# Nanobody mutations at a loop-rich surface of a cytidylyltransferase

The surface covered by the nanobody consisted mainly of loops, bordered by helical segments and a little strand, and it mixed hydrophobic side chains with charged ones. It belonged to glycerol-3-phosphate cytidylyltransferase from Roseobacteraceae. All structures were modelled, so every effect on binding described here is a prediction rather than a measurement.

Target sequence: MSSRIVLTYGSFDLFHQGHARLLQRLSMMGSELIVGCSTDAYNERMGVPAVTSYAQRRLTLESCRFVSRVIAEQDMEQKYTDIINYNISVFAMGDEWKGQFDHLEDITQVVYVPRDEMIGQRRPFHAMPQTKLRAVAAG

Starting nanobody: QVQLVESGGGLVQAGGSLRLSCAASGFADSDTDGAWYRQAPGKEREWVAAIMPLDGELKYADSVKGRFTISRDNAKNTVYLQMNSLKPEDTAVYYCYVSDFFRYWGQGTQVTVSA

Predicted starting complex, target first:
């Protein structure tokens, strides 16, 4: 018996083939993939309001064959609680986040997915300072 | 090196028009999202217009609907924002925006609309 649950977060706004390929790759890292989809209020607080509503973004993710479950991302601090509550084996984010979730390593495996394994392109992190944008571009 | 270069901003009188361009380089052309955001002084950044990647549907914020038109020239890997009937309230730095995993914002182009 082997249950290996993978968790990732994102807005998944303007959903395209690159997002689908990311989700496929993440789903292959375990038996289930849970996606935390950012709420509209959360995106506004983070300074990058989504073009499509949370309801639409959630529906798109729920329709994706690689996604087992969608949960709401409402709070920067919820990740620790979600990892425990959903018994997460792998917490995965894009490598533009590298180092920022290392504090979670005591309760789960933290994986940063390289840019070339995501959607085959470089993109700025939303609401990021200029320094973080250069780091992602260099990565 | 990935670059998004916005251009076409400037000073214009109310009622005037400007056409903004966002030229993308340094990554695959098919991966460039077609979205524009703006940020006025003292206000939060807001989205303005987008081309939905899956079906090509055009979406606009209510404040610009009927006045702004987003379009894309795939041969030039460029997204445009045609801004007509400009109002002082449209004064802002306008940013081209690409996907939320490896998101890029350009340096922006200033649009100033005088009364």

Residues were numbered sequentially along each chain, not by an antibody scheme. Each variant was built from the running best and compared with it. The first running best was the starting nanobody, which could not be placed reliably on the target.

## V98D and F101M

The CDR3 mutations V98D and F101M were disfavored by the calculation. One put a charge in place of a hydrophobic side chain and the other removed an aromatic ring. Neither design had a dependable pose, so contacts could not explain the difference.

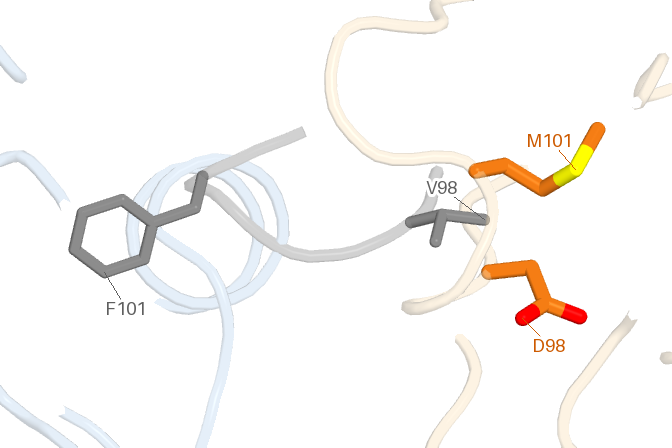
Close-up of V98D and F101M with the old binder laid onto the new pose, old side chains gray and new ones orange; target residues, blue elsewhere, are too distant to be drawn. The close-ups each come from a single predicted structure, whose polar contacts are dashed; the text counts only contacts that most of the models share.

## T32Y, D33S, M52I and F102Y

Together, T32Y, D33S, M52I and F102Y were predicted to boost binding, and all four were carried forward. A credible pose emerged, with Tyr102 of CDR3 lying against target Glu96 and Arg115 and hydrogen-bonding to the Arg115 backbone. In CDR1, Tyr32 grazed target His16 and Ser33 grazed Leu14 and His16, while Ile52 of CDR2 just reached target Leu14 and Thr52. Tyr102 made the fullest contacts, but its contribution was not isolated.

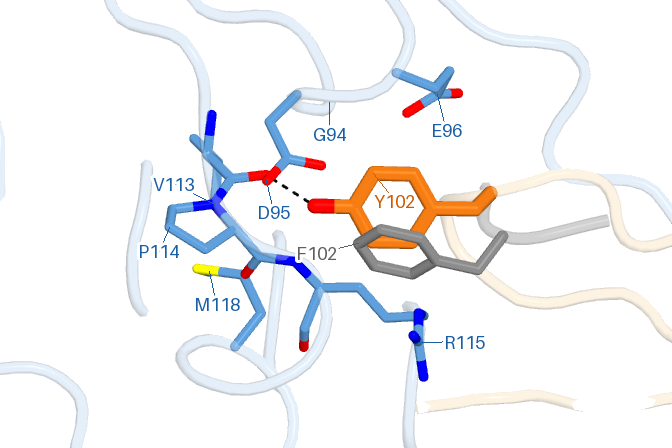
F102Y beside target Gly94 to Glu96, Val113 to Arg115, and Met118.

## G34N, P53A and D55P

With G34N in CDR1 and P53A and D55P in CDR2, the modelled interaction became much stronger, giving a new running best. Pro53 had rested on target Leu14, Phe15 and His16; Ala53 kept the His16 contact and formed a backbone-to-backbone hydrogen bond with Phe15. Asn34 only brushed target Leu14, and position 55 remained without a steady partner. In the shifted pose, binder Ser33 packed against target Leu14 and hydrogen-bonded to the backbones of Leu14 and Phe15. Alanine has the amide hydrogen that proline lacks, which may have allowed closer backbone pairing, although the three mutations were not tested separately.

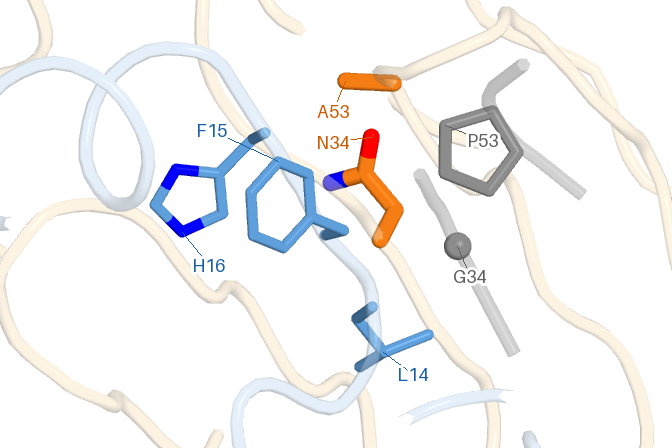
P53A and G34N with target Leu14, Phe15 and His16.

## D100N and F101M

The CDR3 pair D100N and F101M was far inferior by the score. Asn100 preserved a backbone hydrogen bond to target His16 but, being neutral, lost the salt bridge to Arg115. Phe101 had contacted target Leu22, Gly94, Pro114 and Arg115, whereas Met101 met only Asp116. The pose shifted, separating binder Tyr37 from target Val48 and Pro49, and binder Ala50 from target Val51. Both lost charge pairing and poorer packing plausibly contributed.

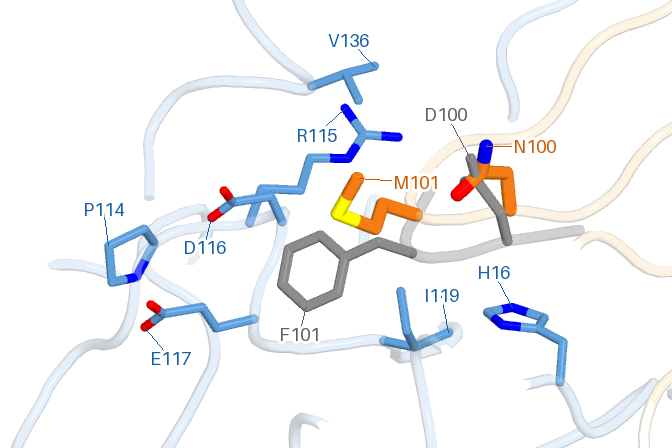
D100N and F101M near target His16, Pro114, Arg115 and Asp116.

## D100S

On its own, D100S was expected to reduce affinity and was not retained. Serine kept the backbone hydrogen bond to target His16, but the salt bridge to Arg115 disappeared, and a shift in pose took binder Tyr37 off target Val48. This suggested that an acidic partner for the arginine was useful.

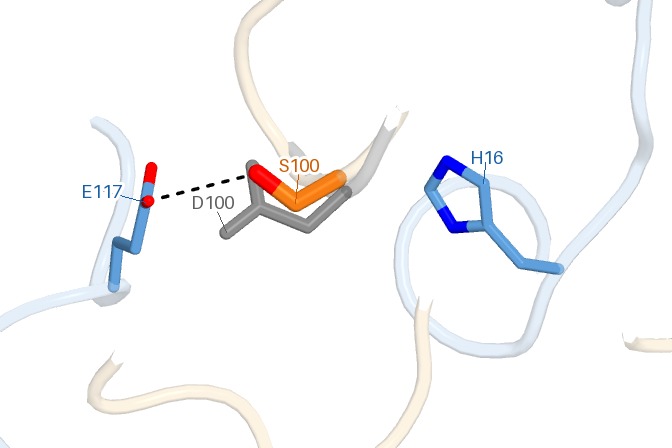
D100S with target His16 and Glu117, the old binder superposed on the new pose.

## D100R, F101W and R103S

The calculation strongly disfavored the combination of D100R, F101W and R103S. The nanobody adopted a different pose, in which Arg100 formed a salt bridge with target Glu96 but lay near the like charge of Arg115, the former partner of Asp100. Trp101 reached target residues including Thr8, Ser11, Phe12 and Met93, and Ser103 exchanged the marginal contacts of arginine for a hydrogen bond to target Asp13. These new contacts apparently did not compensate for the charge repulsion and the loss of the earlier arrangement.

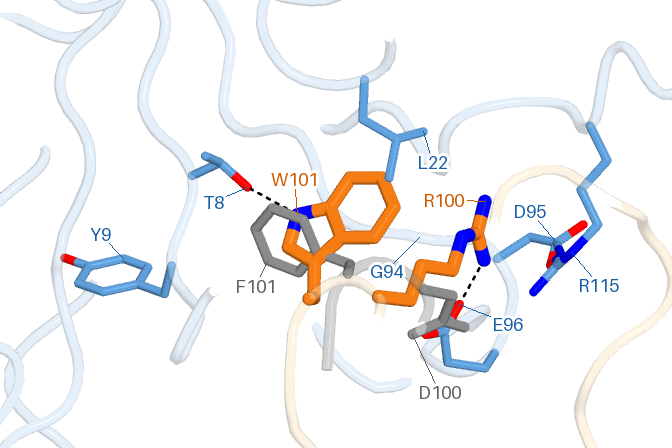
D100R and F101W among target Thr8, Tyr9, Leu22, Glu96 and Arg115, with the old binder laid onto the new pose.

## A28T

The single CDR1 mutation A28T was superior by the score and entered the running best. Threonine added a hydroxyl and a branched side chain, and the pose shifted. Neither residue touched the target consistently at this stage, so direct contacts did not account for the gain.

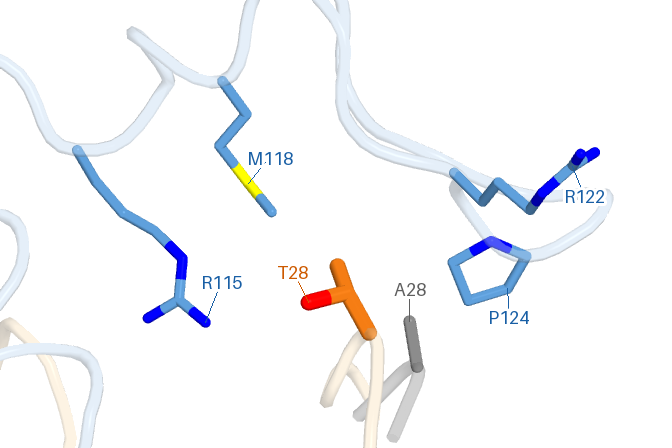
A28T with target Arg115, Met118, Arg122 and Pro124.

## R103Y

R103Y in CDR3 was predicted to diminish binding substantially. Arg103 had only skimmed target Trp97, and Tyr103 was similarly peripheral at His126 and Ala127. The cost may have been indirect: as the pose moved, binder Tyr37 lost its packing against target Val48, as did binder Phe101 against target Pro114.

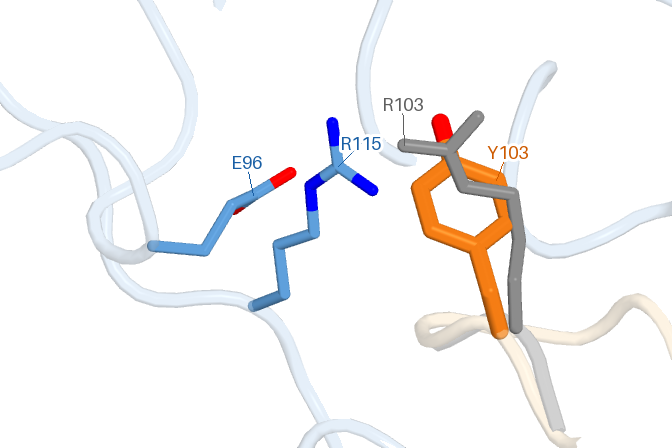
R103Y near target Glu96 and Arg115, with the old binder overlaid on the new pose.

## G56D and D100S

Combining G56D in CDR2 with D100S was favored by the calculation, and both were kept. Position 56 had no stable target contact before or after. Ser100 again held the backbone bond to target His16 and gave up the salt bridge, while binder Ser99 lost a hydrogen bond to that histidine. This time, however, binder Asp29 paired with target Arg115 in the shifted pose, which may explain why Asp100 had become dispensable. Because A28T was also now present, the reversal could not be assigned to G56D alone.

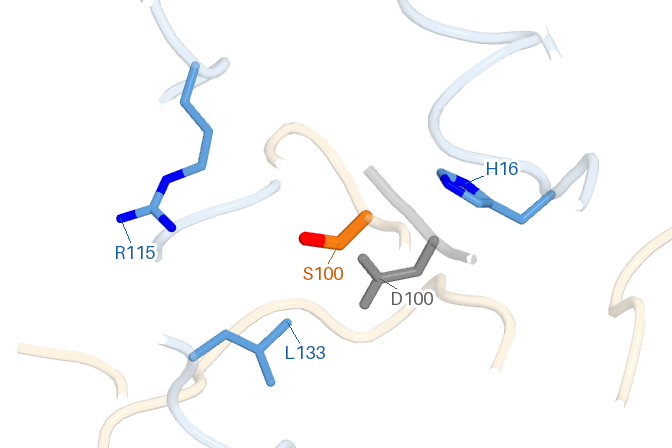
D100S with target His16, Arg115 and Leu133.

## S99H and F101W

The modelled interaction weakened sharply with S99H and F101W. His99 still lay against target Leu14, but bonded to the Asp13 backbone and no longer to His16. Trp101 retained target Arg115 while trading Pro114 for Leu22 and Met118. The pose shifted, perhaps because CDR3 could not accommodate two larger side chains in its earlier position.

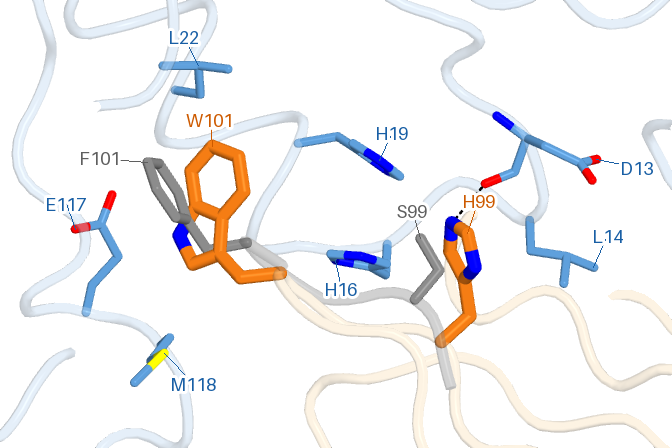
S99H and F101W among target Asp13, Leu14, His16, Leu22 and Met118.

## Y104E

Y104E, at the end of CDR3, was expected to reduce affinity greatly. Tyr104 had no persistent target contact, and Glu104 only grazed target Gln121 and Arg122 in a different pose. The tyrosine may have supported the conformation of its own loop, but the contacts did not establish this.

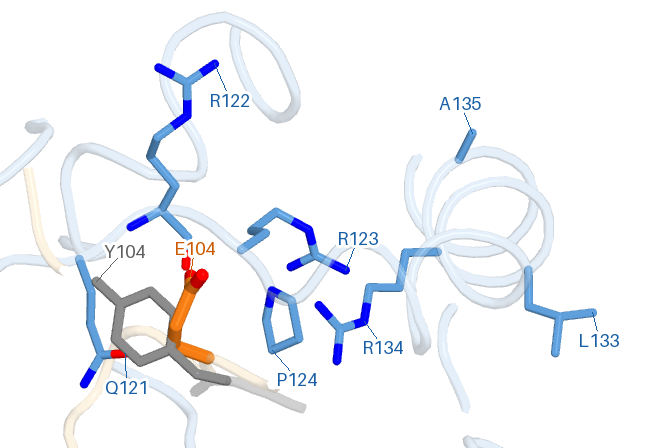
Y104E with target Gln121 to Pro124 and Leu133 to Ala135.

## G26Y, D31E, Y32N and Y104T

A variant carrying G26Y, D31E and Y32N in CDR1, along with Y104T, was markedly inferior by the score. Little changed locally: Glu31 reproduced the packing of Asp31 against target Gln17 and its salt bridge to Arg21, position 32 still brushed target His16, and positions 26 and 104 stayed unengaged. Elsewhere, salt bridges from binder Asp29 to target Arg115 and from binder Arg103 to target Glu96 were lost, and binder Phe101 left target Pro114. The penalty therefore seemed to arise through the shift in pose.

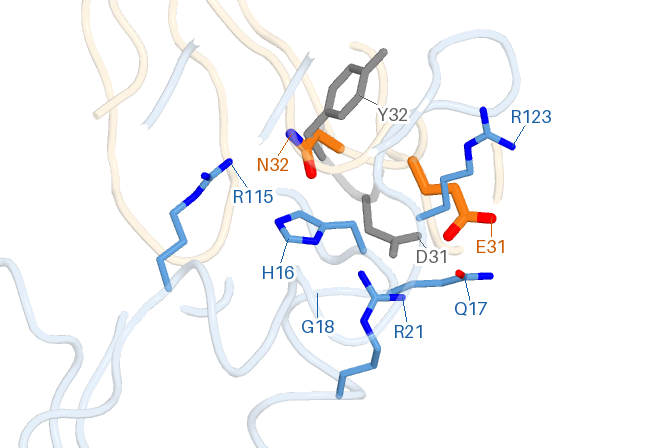
D31E and Y32N near target His16, Gln17, Gly18 and Arg21.

## S30G, S33G, I52L and Y102R

S30G, S33G, I52L and Y102R were together predicted to diminish binding severely, and no reliable pose remained. Ser30 had been marginal, but Ser33 and Ile52 had both packed against target Leu14, and glycine lacked the hydroxyl with which Ser33 could bond to the target backbone. Tyr102 had hydrogen-bonded to target Asp95 and lain against Asp95, Glu96 and Arg115. Disruption of either patch could have been responsible.

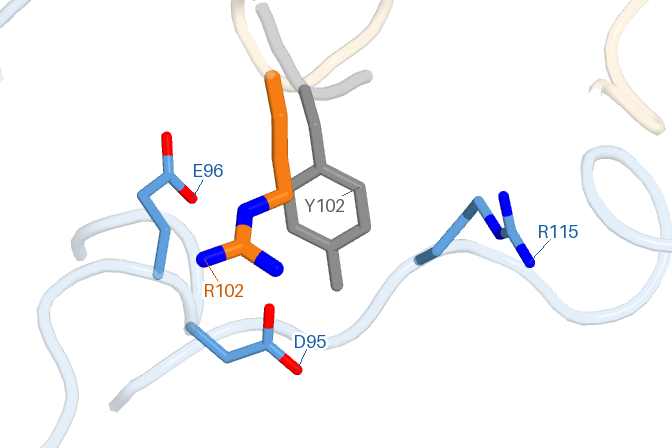
Y102R beside target Asp95, Glu96 and Arg115, with the variant laid onto the earlier design's pose.

## A53K and Y104F

The pair A53K and Y104F was heavily disfavored by the calculation. Lys53 maintained the backbone bond to target Phe15 and the packing against His16, and Phe104, like tyrosine, had no steady partner. Binder Ser99 even regained a hydrogen bond to target His16 as the pose shifted. The contacts left this result unexplained.

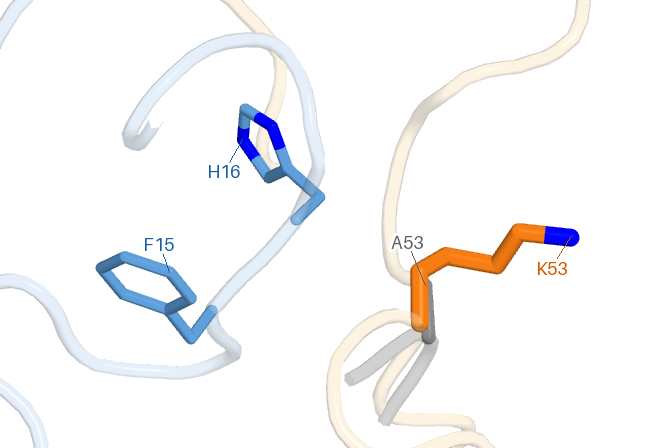
A53K beside target Phe15 and His16.

## F27L and S33Y

With the CDR1 mutations F27L and S33Y, the modelled interaction became much weaker, and the nanobody could no longer be placed with confidence. Phe27 had made no lasting target contact, whereas Ser33 had bonded to the backbones of target Leu14 and Phe15. Tyrosine was probably too large for that close approach, although a structural effect of F27L could not be excluded.

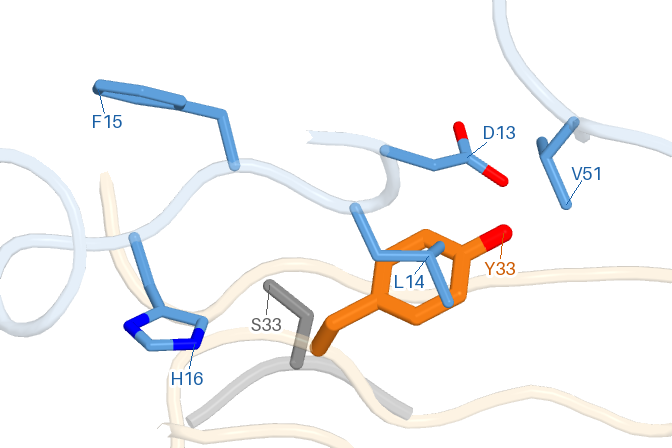
S33Y with target Asp13 to His16 and Val51, the variant superposed on the earlier design's pose.

## A35S

A35S in CDR1 was expected to reduce affinity considerably and left the pose uncertain. The methyl group of Ala35 had rested against target Leu14. Serine added only a hydroxyl, so a likely explanation was the cost of placing a polar group in a close hydrophobic contact.

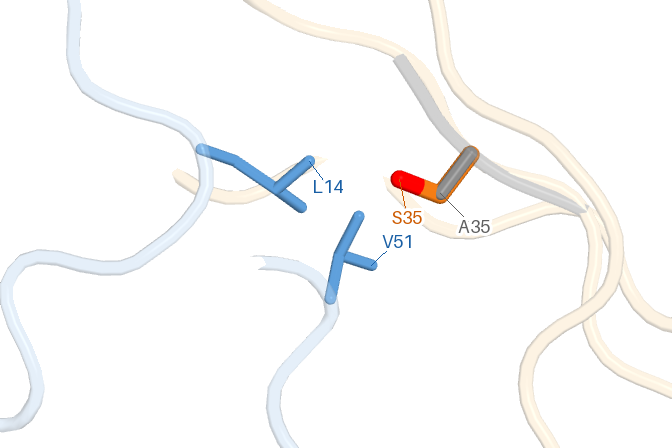
A35S near target Leu14 and Val51, with the variant overlaid on the earlier design's pose.

## D29N, Y97P and Y102W

The combination of D29N, Y97P and Y102W was far inferior by the score. Asn29 lost the salt bridge to target Arg115, and Pro97, at the base of CDR3, lost the packing of tyrosine against target Leu14. In the different pose that resulted, Trp102 touched target Glu96 and Ala137 but neither Asp95 nor Arg115. Proline may also have distorted the backbone, but the individual effects were not separable.

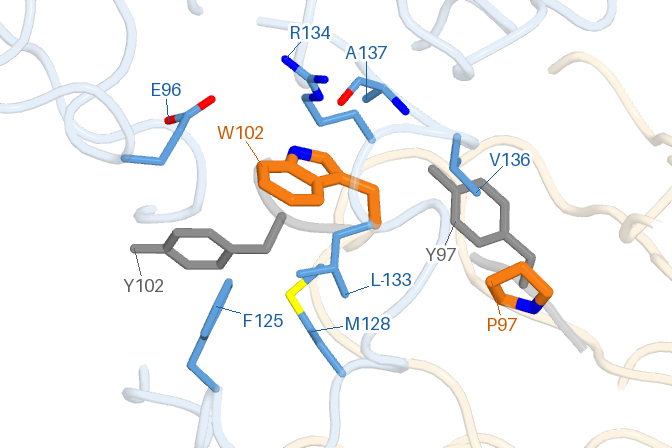
Y97P and Y102W with target Glu96, Phe125, Met128 and Ala137, the old binder laid onto the new pose.

## The resulting design and the preferences of the target

The best design overall was the variant that added G56D and D100S. It carried A28T, T32Y, D33S, G34N, M52I, P53A, D55P, G56D, D100S and F102Y, had a confidently modelled interface, and was far superior to the start by the score.

Final nanobody: QVQLVESGGGLVQAGGSLRLSCAASGFTDSDYSNAWYRQAPGKEREWVAAIIALPDELKYADSVKGRFTISRDNAKNTVYLQMNSLKPEDTAVYYCYVSSFYRYWGQGTQVTVSA

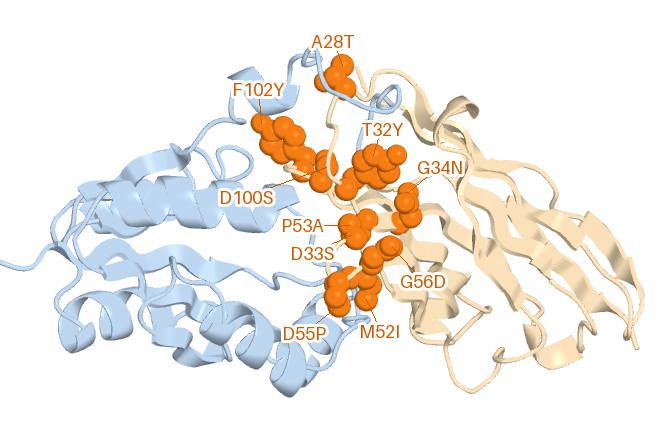
The whole final complex, with the target pale blue, the binder pale orange and side chains that differ from the start shown as orange spheres.

The predictions favored a close fit to the target segment from Leu14 to Gln17. Binder Ser33, Ala35, Ile52, Tyr97 and Ser99 surrounded target Leu14, the backbones of binder Ala53 and Leu54 paired with target Phe15, and those of binder Ser99 and Ser100 bonded to target His16. This arrangement appeared to suit a small hydrogen-bonding residue at 33, small nonpolar residues at 35 and 53, hydrophobic bulk at 52 and 97, and a compact residue at 99. Nearby, framework Tyr37, Trp47 and Trp105 supplied aromatic cover for target Val48, Pro49 and Val51.

The models also favored aromatic Phe101 and Tyr102 across target Asp95, Glu96, Pro114 and Arg115, together with complementary charges. Binder Asp31 paired with target Arg21, binder Arg103 with target Glu96, and an aspartate at binder position 29, or earlier at 100, with target Arg115. In the final model, binder Thr28 also hydrogen-bonded to the backbone of target Gly120.

Single mutations argued against a hydroxyl at 35, tyrosine at 103, glutamate at 104 and leaving target Arg115 without an acidic partner. Combined mutations argued, less specifically, against enlarging positions 33, 53 or 99 and against replacing Phe101 or Tyr102. Overall, the predictions favored small residues against the target backbone, hydrophobic packing around them and matched charges alongside.